Scientist: What surface of the target does the binder cover?

Colleague: A set of strands with hydrophobic side chains, bordered by loops and a short helical stretch, on a lamin tail domain from Clostridiaceae. The binder is a nanobody of 119 residues. Every structure and binding outcome here comes from computation, with no experimental measurement behind it.

Scientist: Here are the sequences, numbered sequentially along each chain instead of by an antibody scheme.

Target: METATSNTGIVISDIDKVGEIVTIKNTSGVDVNLEGWTLVSVTGDQRYTFGDFVIKAGASITIASGKSEGDIKWCAANIWNNSGDDFGVLMDDKGSVFSSFED

Starting nanobody: QVKLEESGGGLVQAGRSLRLSCAASEHISDLALIGWFRQAPGKERESVAVIVIQLDRISYADSVKGRFTISRDNAKKTLYLQMNSLKPEDTAVYYCAALDTDPSKPISWGQGTQVTVSS

Predicted complex (target, then binder):
Amino acid sequence: METATSNTGIVISDIDKVGEIVTIKNTSGVDVNLEGWTLVSVTGDQRYTFGDFVIKAGASITIASGKSEGDIKWCAANIWNNSGDDFGVLMDDKGSVFSSFED
Amino acid sequence: QVKLEESGGGLVQAGRSLRLSCAASEHISDLALIGWFRQAPGKERESVAVIVIQLDRISYADSVKGRFTISRDNAKKTLYLQMNSLKPEDTAVYYCAALDTDPSKPISWGQGTQVTVSS
């Protein structure tokens, strides 16, 4: 069995569909710069590409859309709060999938 | 960009089964994600069943858990959806979709196959 190489420990820990907040947690024990990483809402192919942003070891951060506020503001439009089930994916800039979350 | 073609849709009675196929132009093992999505008339498209390839994980929408099974045949570059115990609420156009590992590529969608479940 061939396993893909990835940075383990950066995970989507929650997607609050109604609240329009995604929580990402760094469980890896080291600080990670998320520049070039992408958060994808699959059904609408909506993507947030991180800029220069370090998530410290053990920290959680929030990415907000719609009317919500968080550590990062993605956009003013709703991304998650719609009538259909959606699916979130977190990838780095090399295409390695670090986490997925069914909302 | 991978090309996807769905087949196997049709009209079935409630309680019966149907199996959908999705032929991919590339090896499924090279993708980040491949899965089944559906859109009922007047509704937003929604996820049904997804394989996250690199994590070797399968996820199902709550509405289909225990009734639908996603599977793949890597040698045939084919994704399947076995749909058992069909309900009228499952009536929709079913799409196969794939996320490439290249972040610059958009998600690839098939043209869809109609599933109609009569009571």

What happens with glutamine 54 to tryptophan, in CDR2?

Colleague: It comes out behind in the prediction. Gln54 hydrogen-bonds to the backbone of target Gly95 and Val97 and packs against Val97, whereas tryptophan only rests on Ser96. The bulky ring probably cannot replace an amide's bonds to this loop.

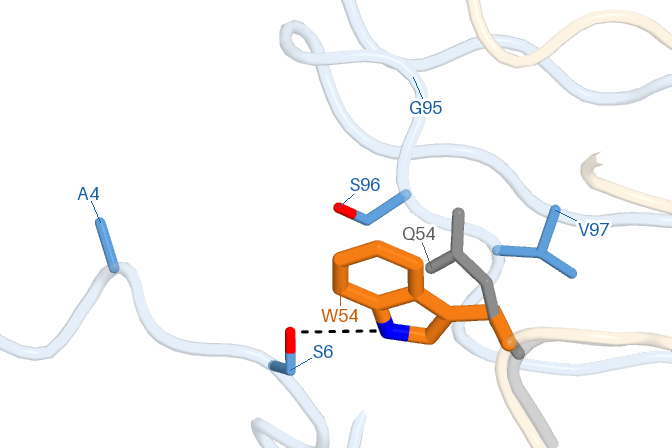
Glutamine 54 to tryptophan near target Gly95, Ser96 and Val97, with the old side chain gray, the new one orange and target residues blue. Throughout, dashed lines are the polar contacts of just the one model drawn; the text follows the consensus of the predictions, so the two can differ.

Scientist: What about alanine 32 to valine in CDR1, with leucine 99 to proline and threonine 101 to serine in CDR3?

Colleague: Predicted binding is weaker. Val32 gains packing on target Val97, but Pro99 loses leucine's contacts with Val89 and Met91, and Ser101 only grazes Gly95. The binder's Leu33 and Ser59 also leave target Phe87. Lost hydrophobic contact is a plausible cause, though no single edit can be blamed.

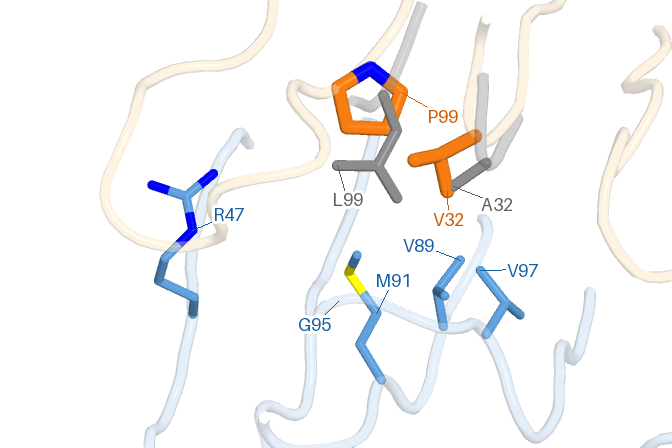
Alanine 32 to valine and leucine 99 to proline, with target Val89, Met91 and Val97.

Scientist: And leucine 33 to isoleucine, leucine 55 to isoleucine and proline 106 to arginine, one in each CDR?

Colleague: This comes out ahead in the prediction and becomes the working design, with all three edits. Leu33 packs only on target Phe87, while Ile33 also reaches Val42 and Val89. Ile55 keeps just Phe98 of leucine's three partners, and Arg106, like proline, hardly meets Asp45 or Arg47. The binder's Gln54 gains a hydrogen bond to Ser96. Broader packing at 33 may help, but the edits share the credit.

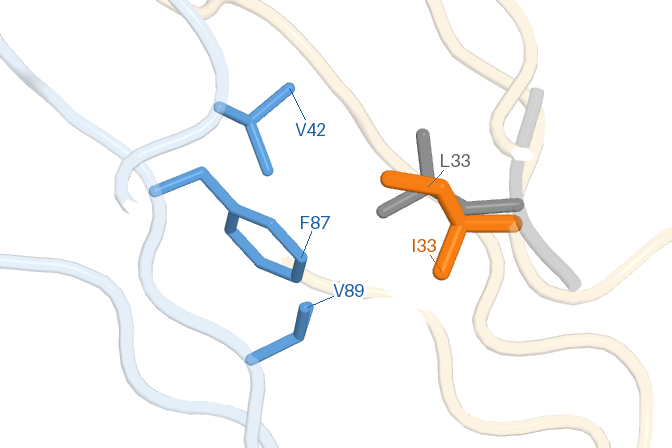
Leucine 33 to isoleucine, with target Val42, Phe87 and Val89.

Scientist: How does glutamine 54 to glycine fare on that background?

Colleague: Predicted binding is much weaker. Gln54 now hydrogen-bonds to target Ser96 and the Val97 backbone, and packs on Ser96 and Phe98. Glycine, with no side chain, keeps none of this, which likely leaves that loop poorly held.

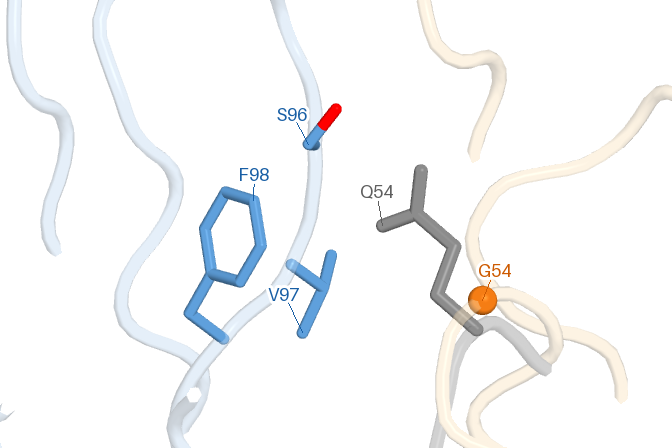
Glutamine 54 to glycine, with target Ser96, Val97 and Phe98.

Scientist: What does threonine 101 to histidine do in CDR3?

Colleague: It is predicted to be advantageous, and it joins the working design. Thr101 only brushes target Lys94 and Gly95. Histidine packs on Gly95 and hydrogen-bonds to its backbone. Glycine leaves the backbone accessible, and the longer, polar ring seems able to reach it.

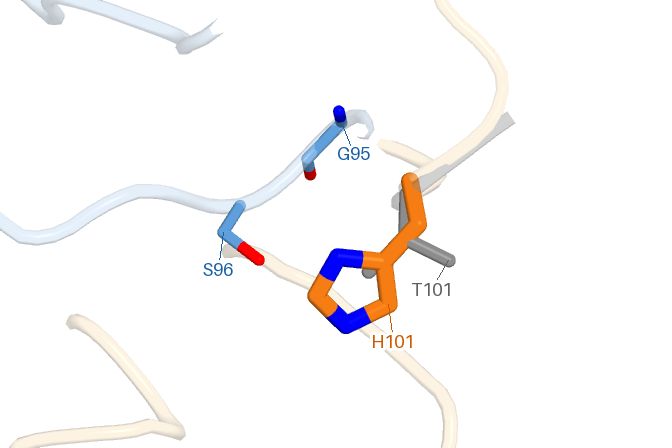
Threonine 101 to histidine, with target Gly95 and Ser96.

Scientist: Suppose we combine valine 50 to threonine and glutamine 54 to methionine in CDR2 with arginine 106 to lysine in CDR3?

Colleague: That design falls behind in the prediction. Thr50 still packs on target Phe87, and Met54 on Ser96 and Phe98, but glutamine's hydrogen bonds are gone. In the working design, Arg106 now makes a salt bridge and a hydrogen bond with target Asp45, which lysine scarcely contacts. Either polar loss could matter, as could a hydroxyl beside Phe87.

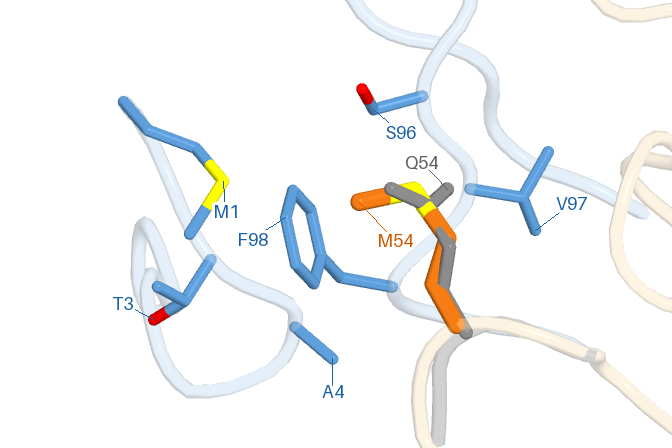
Glutamine 54 to methionine, with target Ser96, Val97 and Phe98.

Scientist: What about aspartate 100 to serine, in CDR3?

Colleague: It is predicted to be tolerated, with essentially no change, and is not carried forward. Both residues only skim target Met91, so there seems little to gain or lose. The binder's Pro103 picks up packing on Gly95 without evident benefit.

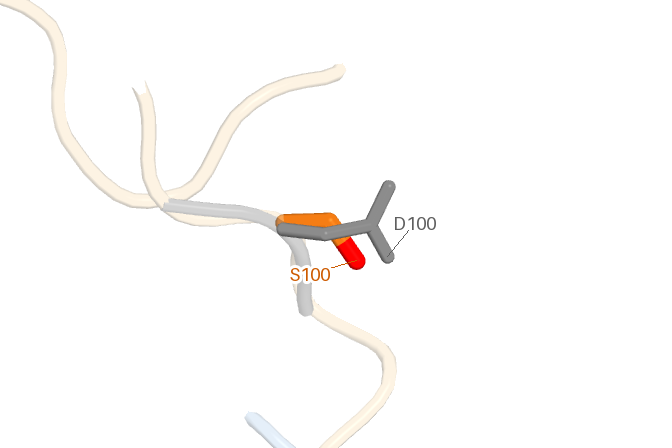
Aspartate 100 to serine, with no target residue close enough to be drawn.

Scientist: And its neighbour, leucine 99 to asparagine?

Colleague: The edit is predicted to be damaging. Asparagine trades packing on target Met91 for a hydrogen bond to Arg47, and the binder's Ile33 loses Phe87 and Val89. A polar amide appears to be a poor substitute for leucine on this hydrophobic patch.

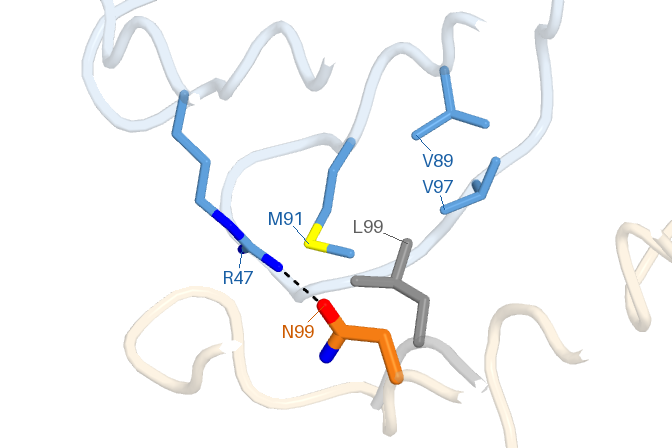
Leucine 99 to asparagine, with target Arg47, Val89 and Met91.

Scientist: How about valine 52 to aspartate, in CDR2?

Colleague: It comes out far behind in the prediction. Valine packs on target Phe87 and Val97, while aspartate hydrogen-bonds to Ser100 instead. The binder's Gln54 also loses Ser96 and Phe98. A charge is costly to shield from water, and placing one beside hydrophobic residues may unsettle CDR2.

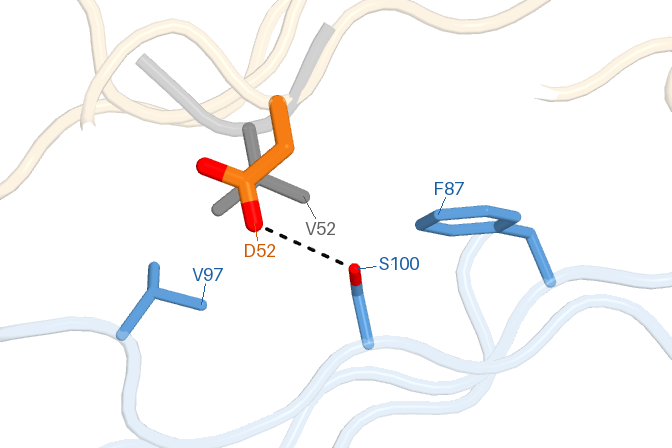
Valine 52 to aspartate, with target Phe87, Val97 and Ser100.

Scientist: What follows from isoleucine 53 to alanine, in the same loop?

Colleague: Weaker predicted binding. Neither residue has a lasting contact with the target, so local contacts don't explain it. The binder's distant Arg106 loses its hydrogen bond to the Asp45 backbone, which might reflect a shift in how the nanobody sits.

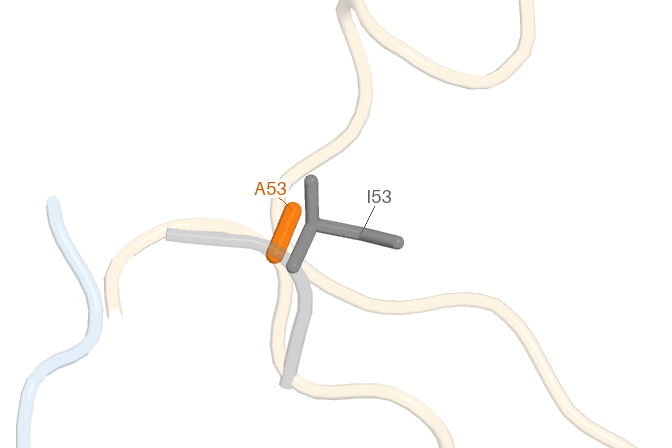
Isoleucine 53 to alanine, with no target residue near enough to be drawn.

Scientist: Take glutamine 54 to methionine and isoleucine 55 to glutamate in CDR2, plus isoleucine 107 to serine in CDR3. What then?

Colleague: Together they are predicted to be severely damaging. Met54 lacks glutamine's hydrogen bonds and only grazes target Ser96, and Glu55 gives up packing on Phe98. Ser107 keeps the backbone bond to Asp45 and adds another hydrogen bond there, but loses isoleucine's packing on Val42 and Asp45. New framework contacts apparently cannot offset these losses, whose separate costs are unknown.

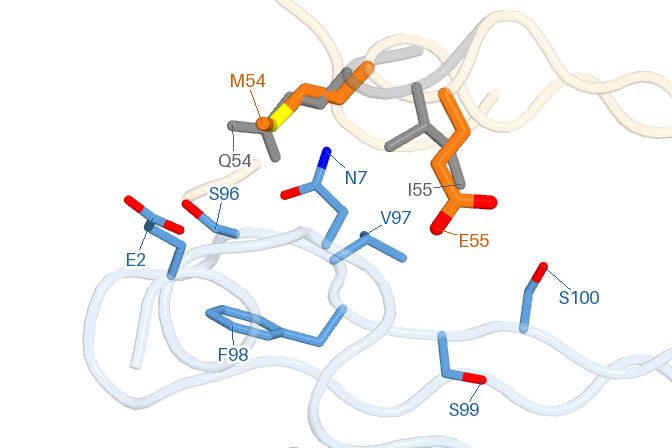
Glutamine 54 to methionine and isoleucine 55 to glutamate, with target Ser96, Val97, Phe98 and Ser99.

Scientist: What does glutamine 54 to tryptophan do in the current working design?

Colleague: Here predicted binding is far weaker. Tryptophan packs on target Phe98 but forfeits the hydrogen bonds to Ser96 and Val97, and the binder's Ile33 loses Phe87. Both backgrounds suggest that aromatic bulk cannot replace glutamine's polar contacts.

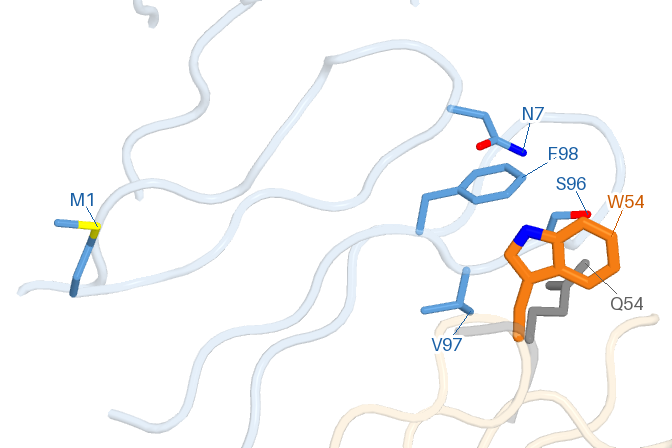
Glutamine 54 to tryptophan, with target Ser96, Val97 and Phe98.

Scientist: And valine 52 to threonine?

Colleague: Predicted binding is stronger, so Thr52 enters the working design. It exchanges valine's packing on target Phe87 and Val97 for a hydrogen bond and packing with Ser100. The binder's Ala32 now packs on Val97, and Ile55 on Ala4. Aspartate also bonds to Ser100, so the difference is probably that threonine does it without a charge and with valine's branched shape.

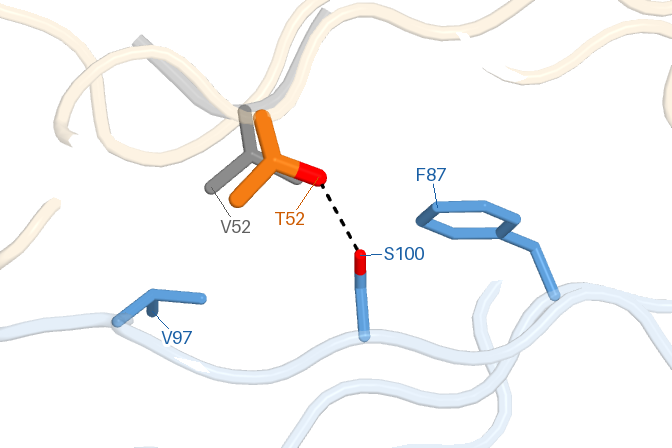
Valine 52 to threonine, with target Phe87, Val97 and Ser100.

Scientist: What about isoleucine 107 to arginine, in CDR3?

Colleague: It ends up behind in the prediction. Arginine retains the packing on target Val42 and Asp45 and the backbone bond to Asp45, and adds hydrogen bonds to the Val42 and Thr43 backbone. The binder's Ile55 loses Ala4, but the contacts don't readily explain the result. Perhaps confining a long, charged side chain costs more than the bonds return.

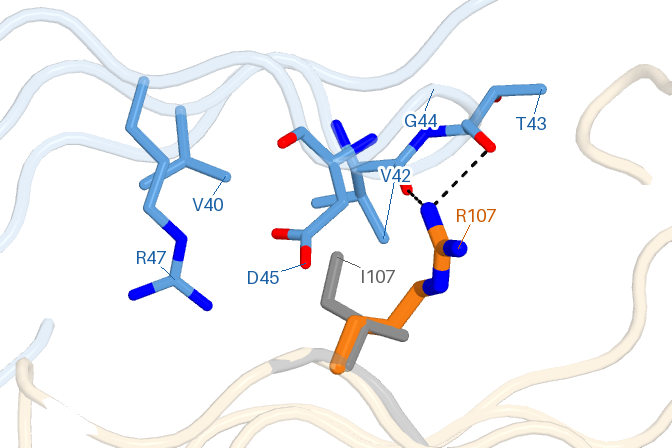
Isoleucine 107 to arginine, with target Val42, Thr43 and Asp45.

Scientist: How does leucine 99 to proline do by itself?

Colleague: It is predicted to be highly damaging. Leu99 packs on target Val89 and Met91, but with proline the binder's placement is too uncertain to assign new contacts. Proline shortens the side chain and restricts the backbone, so it may both remove packing and distort CDR3.

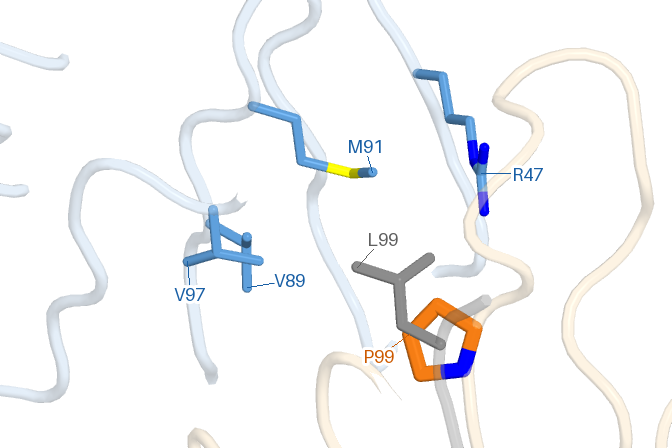
Leucine 99 to proline, with target Arg47, Val89 and Met91.

Scientist: What happens with glutamine 54 to serine?

Colleague: Predicted binding weakens. Serine keeps a hydrogen bond to the backbone of target Val97 and packing on Phe98, but loses Ser96. The binder's Thr52 also stops packing on Ser100, and Ile55 on Ala4. Serine seems too short to do all that glutamine does.

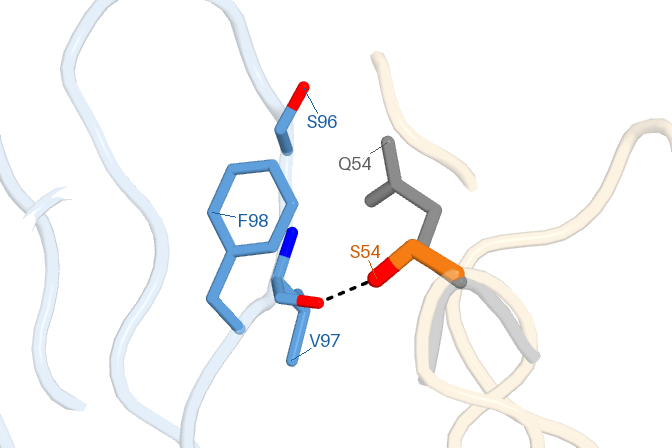
Glutamine 54 to serine, with target Ser96, Val97 and Phe98.

Scientist: And arginine 57 to serine, also in CDR2?

Colleague: That design trails in the prediction. Arg57 hydrogen-bonds to the backbone of target Ser100, whereas serine makes no stable contact, presumably for lack of reach. The packing of binder Ile55 on Ala4 disappears too.

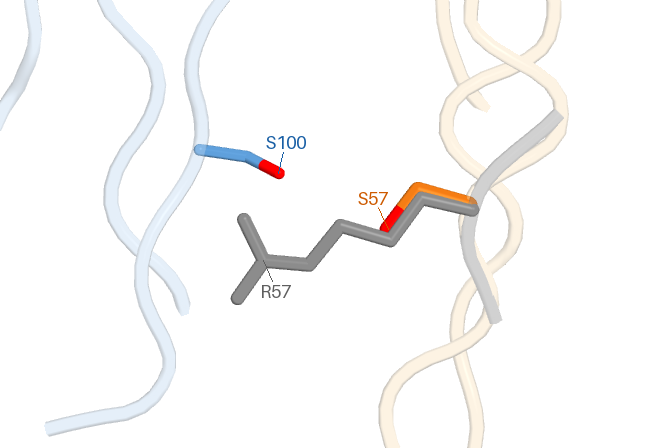
Arginine 57 to serine, with target Ser100.

Scientist: What about alanine 32 to serine, in CDR1?

Colleague: It comes out far behind in the prediction. Serine packs on target Val97 as alanine does, and adds a hydrogen bond to the Gly95 backbone. However, the binder's His101 loses its packing on Gly95, Leu99 loses Val89, and Ile55 loses Ala4. The hydroxyl may gain its bond by disturbing neighbouring contacts.

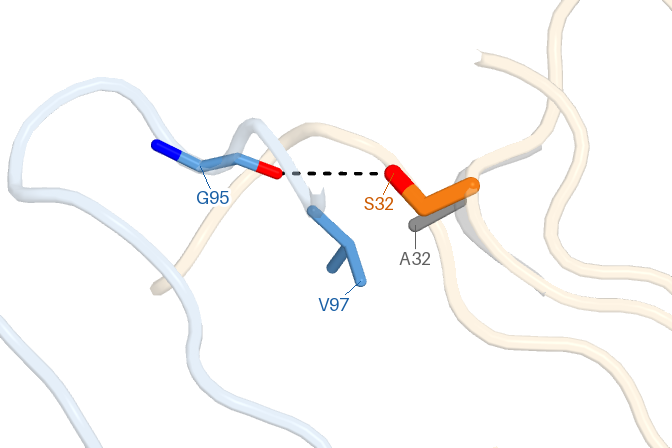
Alanine 32 to serine, with target Gly95 and Val97.

Scientist: Which design is best overall?

Colleague: The one carrying leucine 33 to isoleucine, valine 52 to threonine, leucine 55 to isoleucine, threonine 101 to histidine and proline 106 to arginine. Its predicted binding is much stronger than the starting nanobody's, and its interface is modelled with confidence.

Final sequence: QVKLEESGGGLVQAGRSLRLSCAASEHISDLAIIGWFRQAPGKERESVAVITIQIDRISYADSVKGRFTISRDNAKKTLYLQMNSLKPEDTAVYYCAALDHDPSKRISWGQGTQVTVSS

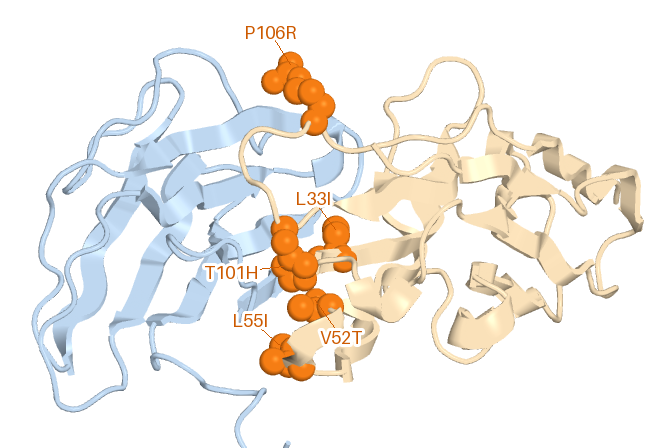
The whole final complex, with the target pale blue, the binder pale orange and side chains that differ from the start as orange spheres.

Scientist: So what does this target want from a binder?

Colleague: The predictions favor a hydrophobic centre with well-placed polar contacts around it. The binder's Ile33, Val50 and Leu99 cover the patch formed by target Val42, Phe87, Val89 and Met91, while Ala32 meets Val97, Ile55 meets Phe98 and Ile107 meets Val42. At the target's Gly95 to Ser100 stretch, they favor glutamine at binder position 54, histidine at 101, neutral threonine at 52 and long-reaching arginine at 57, all making hydrogen bonds.

On the other side, the CDR3 backbone bonds to target Asp45 and Arg47, and binder Arg106 forms a salt bridge with Asp45, although its separate value is untested. So is that of framework Phe37 and Trp109, which pack on the helical stretch.

The predictions argue against replacing binder Gln54, putting aspartate at 52, proline or asparagine at 99, serine at 32 or arginine at 107, and trimming Ile53 to alanine. An extra hydrogen bond appears to pay only when the surrounding interface can accommodate it.